# Side-chain replacements in a minibinder against a Streptomyces acetyltransferase

The target was an acetyltransferase from Streptomyces.

Target sequence: MLIDVHADAYADQMDDPFHQRFAWFVDHWTGMDGFSCVVAYDEDEPVGFAYGAPLAPGREWWRSTAYEPNNGYSSTYAVSEVVVRPGWRKRGISERLHEALLKERAEDLAVLLVDVTHPKVQELYESWGYAKVGEQQPFADSPVYAVMVKGLRS

Starting binder sequence: LIKIERKTKEEAKKILKAMEKVLRGMGVKEIKIREKEEDGLTIVELQYIFDDDSIHSVVIKYEN

Co-folded model of the target and the binder:
Amino acid sequence: MLIDVHADAYADQMDDPFHQRFAWFVDHWTGMDGFSCVVAYDEDEPVGFAYGAPLAPGREWWRSTAYEPNNGYSSTYAVSEVVVRPGWRKRGISERLHEALLKERAEDLAVLLVDVTHPKVQELYESWGYAKVGEQQPFADSPVYAVMVKGLRS
Amino acid sequence: LIKIERKTKEEAKKILKAMEKVLRGMGVKEIKIREKEEDGLTIVELQYIFDDDSIHSVVIKYEN
């Protein structure tokens, strides 16, 4: 079931189904071991953020593809989101967020999913060292997502 | 001047629990979320629709 919410003050009640579902998601994802989050600010105003967590062995997002990592290079950090406010895009902020998120990570690989209808976004991730290794469509009416992997041990 | 700050787990939880307000402040007019369970994983899809009608879509998978 899809819940649609308009971003305005009237939807800000703690008991509505969206807030409960969103709070549940946040509690579970931030509870992952190794979860990390970076936020970009213009003074006190957040203009972007990125977060992610490492994936349990056997649960790496690339396992649904034909990608075959070297057996000694399979630990994987999932980059869950990199989001920049539209007015702040194309200024290198997303790259800075991504670099900060991955700084000092010990995992062998990073993985992310990106909507295939956004080729410029895929090209951006490619410029950061990601390569597309497959596709997923988790819901029948959802976008098709490219599975992209980057080596962290160069 | 843009500052990038790494957040502690507790700070991130507070920020992400208020994430609707943060996203609205970042120009998101609509947020869609849905989930399902498959093979012991929870799969979550988020879609943010910005005021300029651009769309950011995210899929996250984690163990139950």

All structures and outcomes below came from computational prediction, and none was measured in an experiment.

## E30→K

Binder residue E30, in strand 2, had no stable partner on the target. Replacing it with lysine left the modelled interface essentially unchanged, and the starting design remained the reference. K30 only grazed target H6, probably too lightly for its charge to matter.

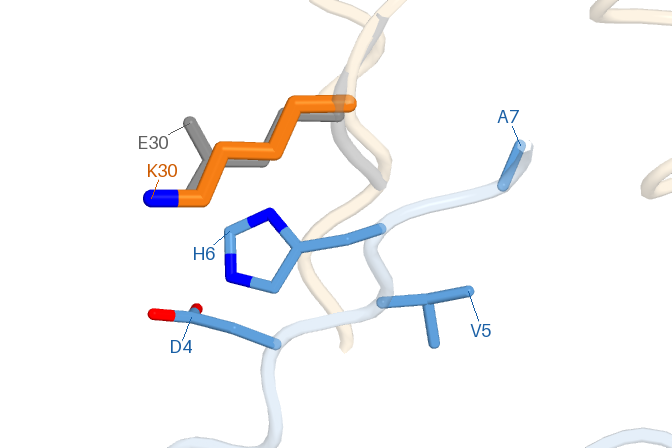
E30→K near target H6, with the old side chain gray, the new one orange and target residues blue. Here and below, any dashes link polar atoms that lie close in one sampled model; the text follows the consensus of the predictions, so the two can differ.

## I33→Y

In strand 2, I33 lay against target F18, R21, F22 and F25. Tyrosine here was predicted neither to stabilize nor to destabilize the complex. The ring met the same residues, so its extra bulk apparently added little.

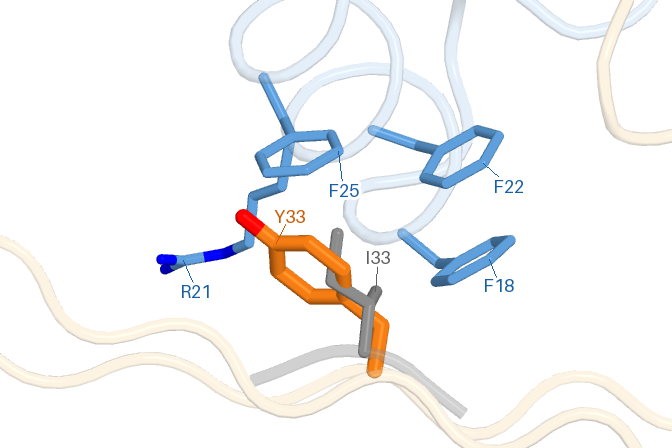
I33→Y among target F18, R21, F22 and F25.

## R24→D

R24, in the binder's helix, made no persistent target contact. With aspartate in its place, the modelled interface deteriorated. D24 brushed target V5, while binder I60, K61 and Y62 lost contacts with target Y51, W61 and W29, respectively. The local contacts did not explain these distant losses.

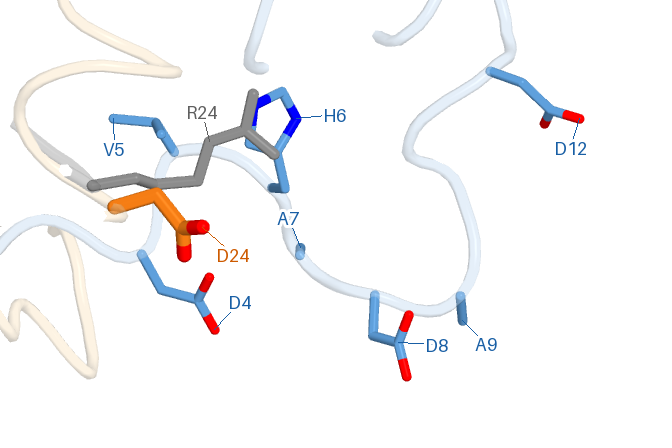
R24→D near target D4, V5, D8 and D12.

## R24→L/E35→Y

This variant placed leucine at the unengaged R24 and tyrosine at E35, a strand 2 residue that skimmed target R21 and F139. Predicted stability stayed about level. L24 found no partner, whereas Y35 rested against target M1, I3 and R21 and hydrogen-bonded to R21. Binder I60 lost target Y51, which may have offset the gains.

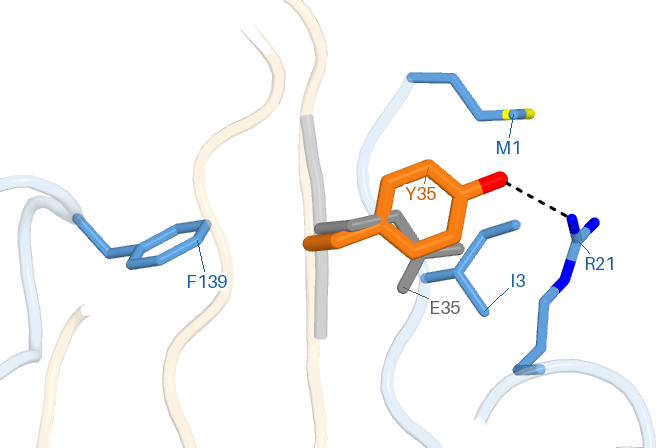
E35→Y with target M1, I3, R21 and F139.

## K3→N/E63→P

K3, in strand 1, paired through its backbone with target Y41, and E63, in strand 4, formed a salt bridge with target R59. Replacing both made little difference to the modelled interface. N3 kept the pairing, which uses only backbone atoms, and P63 leaned on target M32, suggesting that the salt bridge was dispensable.

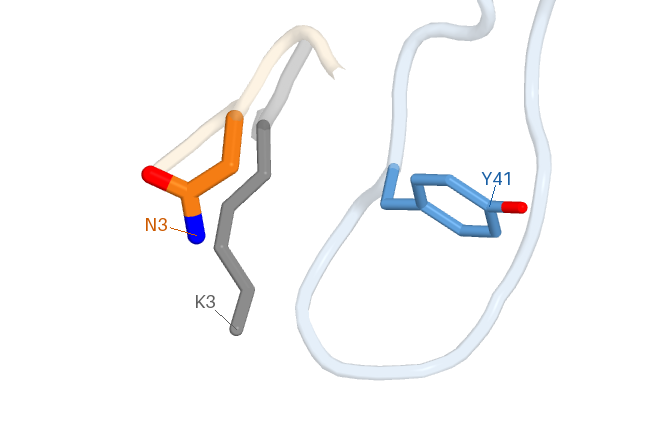
K3→N beside target Y41.

## K17→L/G25→Y

In the helix, K17 contacted target V26 and formed a salt bridge with D27, while G25 had no regular partner. Their joint replacement was predicted to destabilize the complex. The binder could no longer be placed reliably, leaving no contacts to show which replacement was responsible.

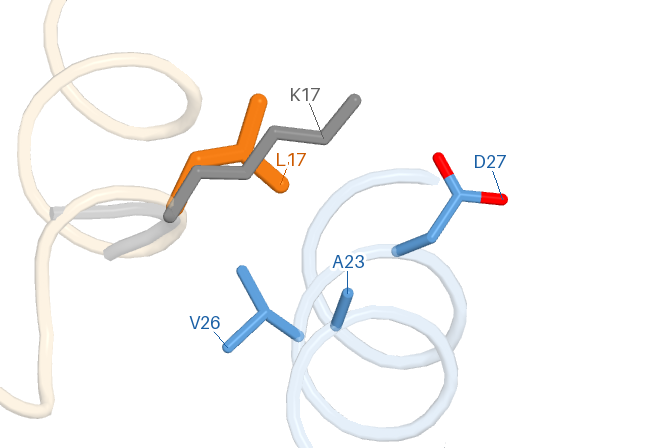
K17→L with target A23, V26 and D27.

## A18→L/E35→K

Leucine replaced helix residue A18, which had no lasting target contact, and lysine replaced E35, at the fringe of target R21 and F139. The modelled interface improved greatly, and this variant became the reference.

L18 settled against target Y41 and P46, and K35 against target W24. The binder shifted, gaining helix contacts from A12 to target T30, I15 to C37 and L16 to H19, while A12 left target F35 and C37. Leucine plausibly reached a hydrophobic patch that alanine could not, although neither replacement was tested alone.

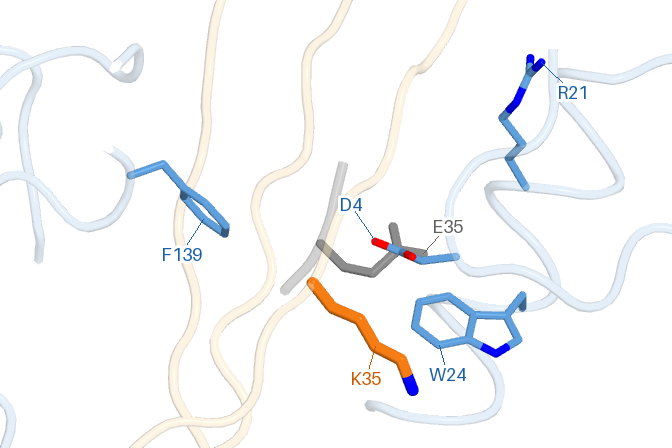
E35→K with target D4, R21, W24 and F139.

## R24→V/E30→V

In the new reference, R24 formed a salt bridge with target D16 and lay against F18, while E30 lightly touched target F18 and R21. Valine at both positions was predicted to destabilize the complex severely. Neither valine engaged the target, and the recently gained contacts of binder A12, I15 and L16 vanished. Loss of the arginine's bridge was a likely contributor, though it was not isolated.

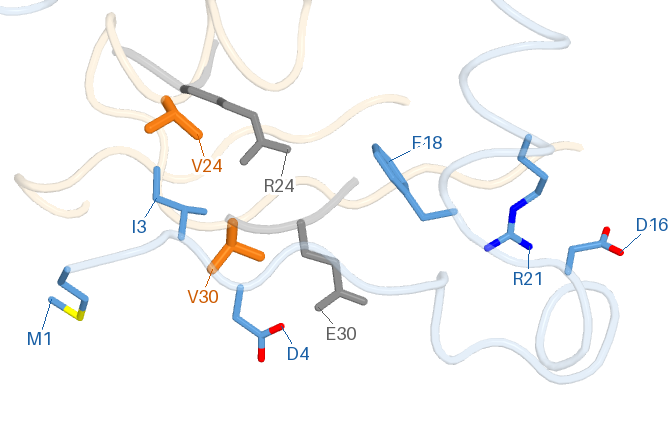
R24→V/E30→V near target D16, F18 and R21.

## E20→S/R24→Y

Helix residue E20 contacted target F18 and hydrogen-bonded to H19; it was replaced together with R24, the partner of target D16. A large deterioration of the modelled interface followed. S20 retained only F18, Y24 found no steady partner, and the binder moved. The two long, charged side chains may together have held the helix in position.

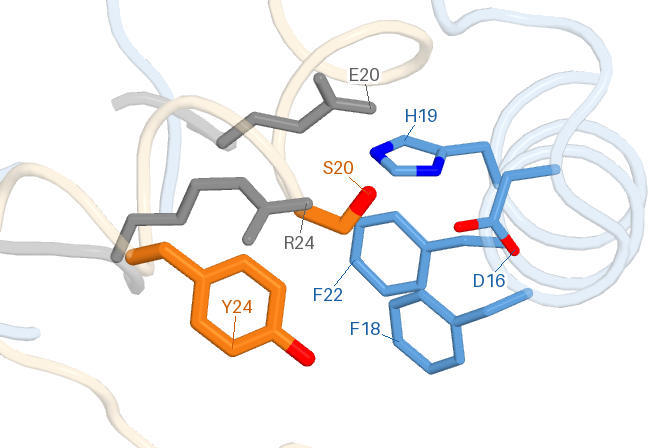
E20→S/R24→Y with target D16, F18, H19 and F22.

## K3→R

Arginine replaced K3, whose backbone paired with target Y41. The modelled interface deteriorated sharply. R3 kept the pairing, added packing against Y41 and hydrogen-bonded to the backbone of target E43, but the binder shifted and its helix lost the contacts from A12, I15 and L16 to target T30, C37 and H19. The local gain seemingly came at the expense of the overall fit.

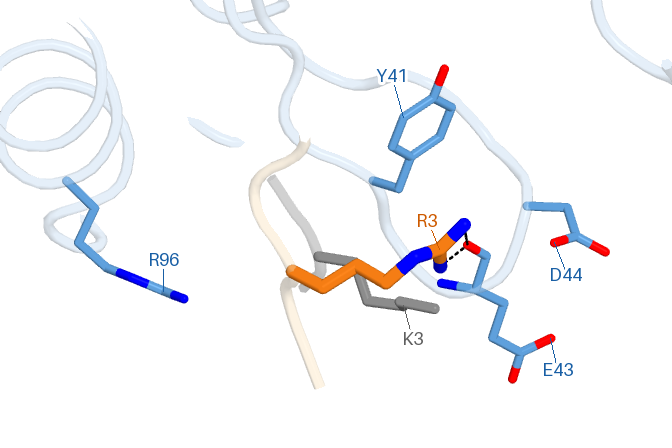
K3→R with target Y41, E43, D44 and R96.

## E63→P

E63, now only glancing off target A56 and R59, was replaced by proline alone. The effect on predicted stability was negligible. P63 just reached target M32, consistent with a peripheral position that did not need a negative charge.

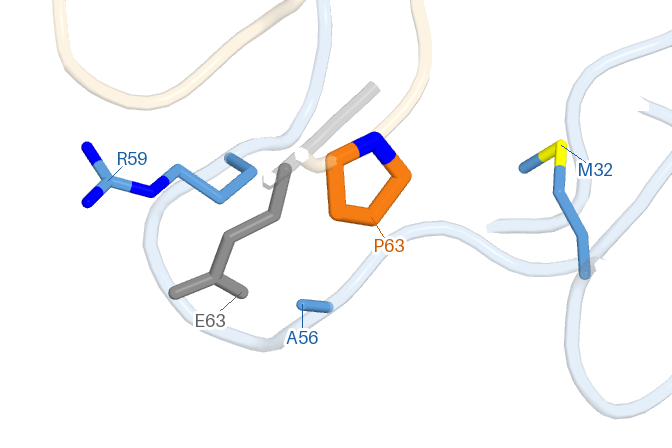
E63→P near target M32, A56 and R59.

## E63→W

Tryptophan was next placed at the same loosely engaged position. This variant was predicted to destabilize the complex. W63 lay against target R59, but binder A12, I15 and L18 lost target T30, C37 and Y41, respectively. Since proline was tolerated, the bulky ring was a likelier cause than the missing charge.

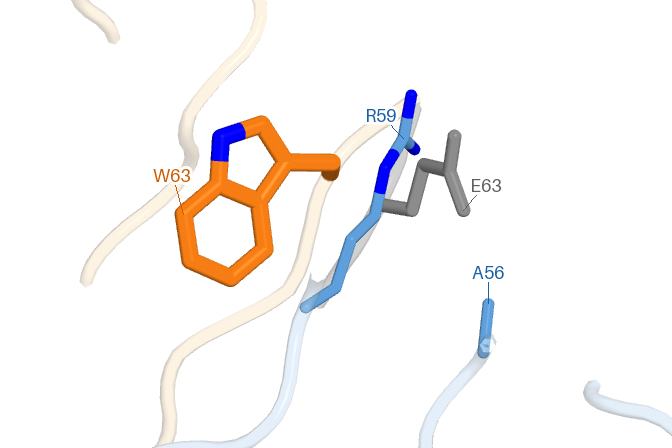
E63→W beside target A56 and R59.

## E20→D

Aspartate preserved the charge of E20, which contacted target F18 and H19, while shortening it by one methylene group. The modelled interface deteriorated. D20 met target F22 instead, the hydrogen bond to H19 disappeared, and the binder shifted. Together with the serine variant, this suggested that the position required glutamate's reach.

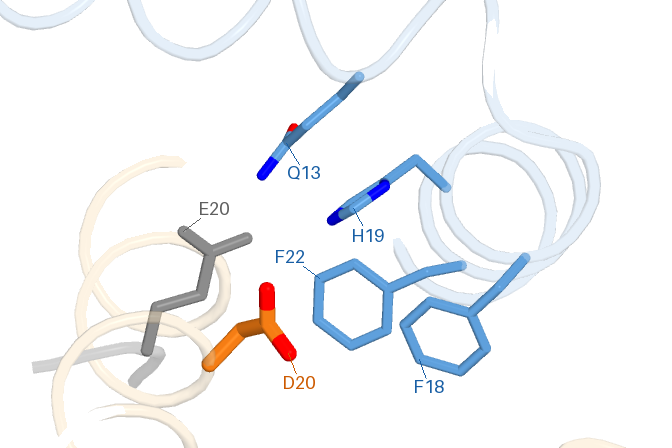
E20→D near target F18, H19 and F22, with the old binder superimposed on the new pose.

## K7→Y

K7, in strand 1, paired with the backbone of target C37, contacted V39 and Y41, and hydrogen-bonded to Y41. Tyrosine was predicted to stabilize the complex and was carried forward in the reference. Y7 kept both hydrogen-bond partners and the V39 contact. Elsewhere, binder I4 gained target V38, L18 gained V39, and K9 formed a salt bridge with target D33. The rigid ring may have seated the strand and neighboring helix more snugly.

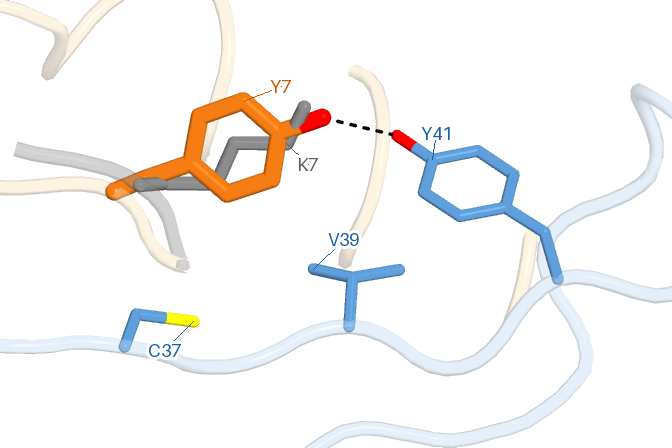
K7→Y with target C37, V39 and Y41.

## Y7→R/Y62→A

This variant replaced Y7, which rested on target V39, and strand 4 residue Y62, which rested on target W29 and M32. The modelled interface deteriorated. R7 preserved the hydrogen bonds but lost V39, and the added packing of binder I4 and L18 disappeared. A62 still touched W29 and M32. Reduced aromatic surface at either site could have accounted for the result.

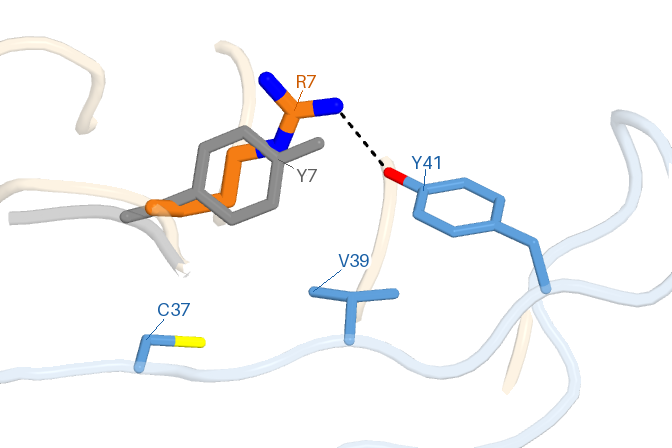
Y7→R with target C37, V39 and Y41.

## E30→P/Y62→Q

By this stage E30 formed a salt bridge with target R21, while Y62 contacted target W29 and M32. Proline and glutamine at these positions were predicted to destabilize the complex. P30 lost the bridge, and Q62 kept only M32. Both variants lacking Y62 thus fared worse, hinting that its ring mattered, but each carried a second replacement.

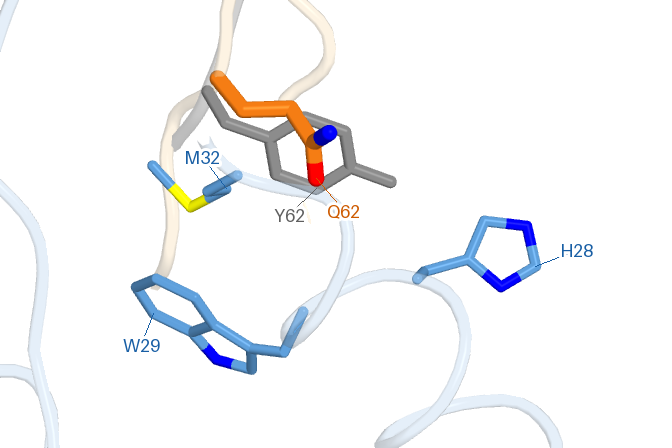
Y62→Q with target H28, W29 and M32.

## E11→D

E11 occupied a binder loop without any consistent target contact. Shortening it to aspartate left the modelled interface much as it was. D11 was equally unengaged, which probably explained the tolerance.

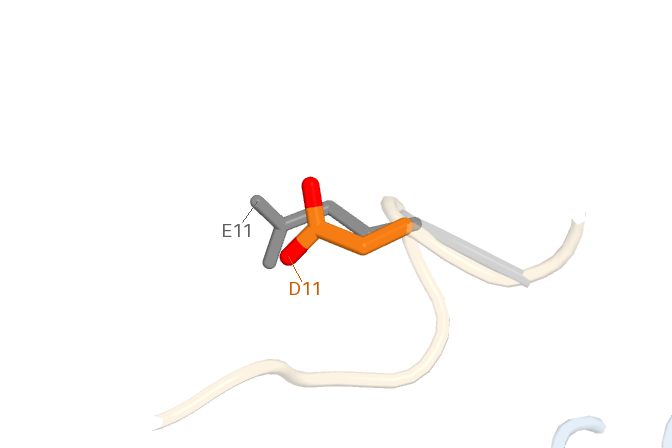
E11→D, with no target residue close enough to be drawn.

## A12→Q/G25→Q

Glutamine replaced two small helix residues: A12, which contacted target T30, and G25, which grazed target R85 and P86. Predicted stability did not change appreciably, and the reference was retained. Q12 packed against and hydrogen-bonded to target D27 and T30, and Q25 lay against R85. Such polar contacts may only have repaid the cost of displacing water.

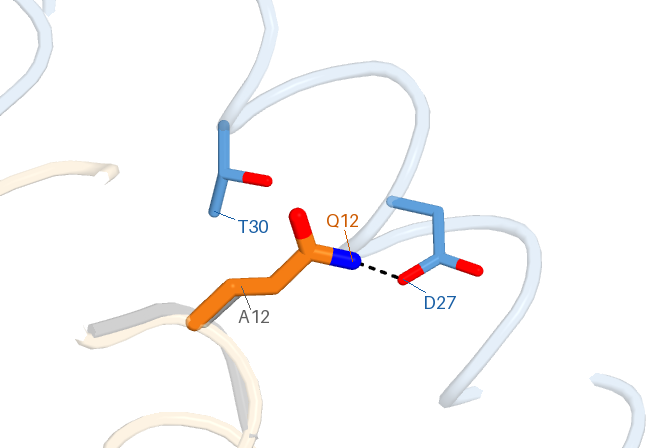
A12→Q beside target D27 and T30.

## K7→Y/A18→L/E35→K and the target's preferences

The best design combined these three replacements. Its interface was modelled with confidence and was greatly improved over that of the starting design.

Final binder sequence: LIKIERYTKEEAKKILKLMEKVLRGMGVKEIKIRKKEEDGLTIVELQYIFDDDSIHSVVIKYEN

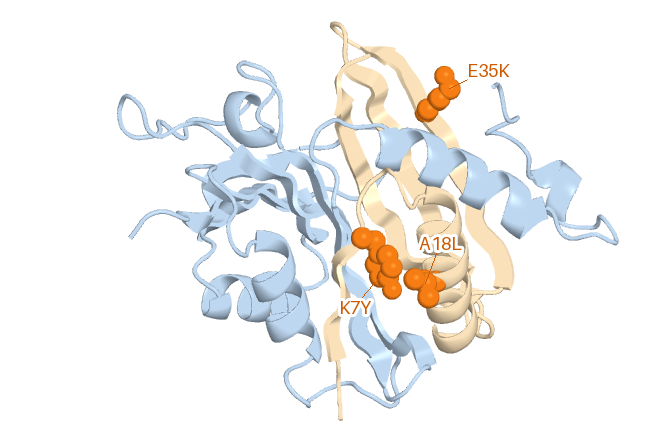
The whole final complex, with the target pale blue, the binder pale orange and side chains that differ from the start as orange spheres.

The predictions favored a binder whose first strand paired through positions 3, 5 and 7 with the backbone of target Y41, V39 and C37, with tyrosine at position 7. On the helix, they favored hydrophobic L18 against target V39, Y41 and P46, introduced jointly with K35 in strand 2 against target W24. They also favored a glutamate at position 20, long enough to reach target H19. Paired replacements gave less direct support for an arginine at 24 opposite target D16 and an aromatic residue at 62 against target W29 and M32.

The predictions argued against shortening binder E20, putting aspartate at 24, or combining L17 with Y25. Glutamines at 12 and 25 added contacts without benefit. Arginine at 3 and tryptophan at 63 were best avoided, as each gained local contacts while the helix lost its favored seating on the target.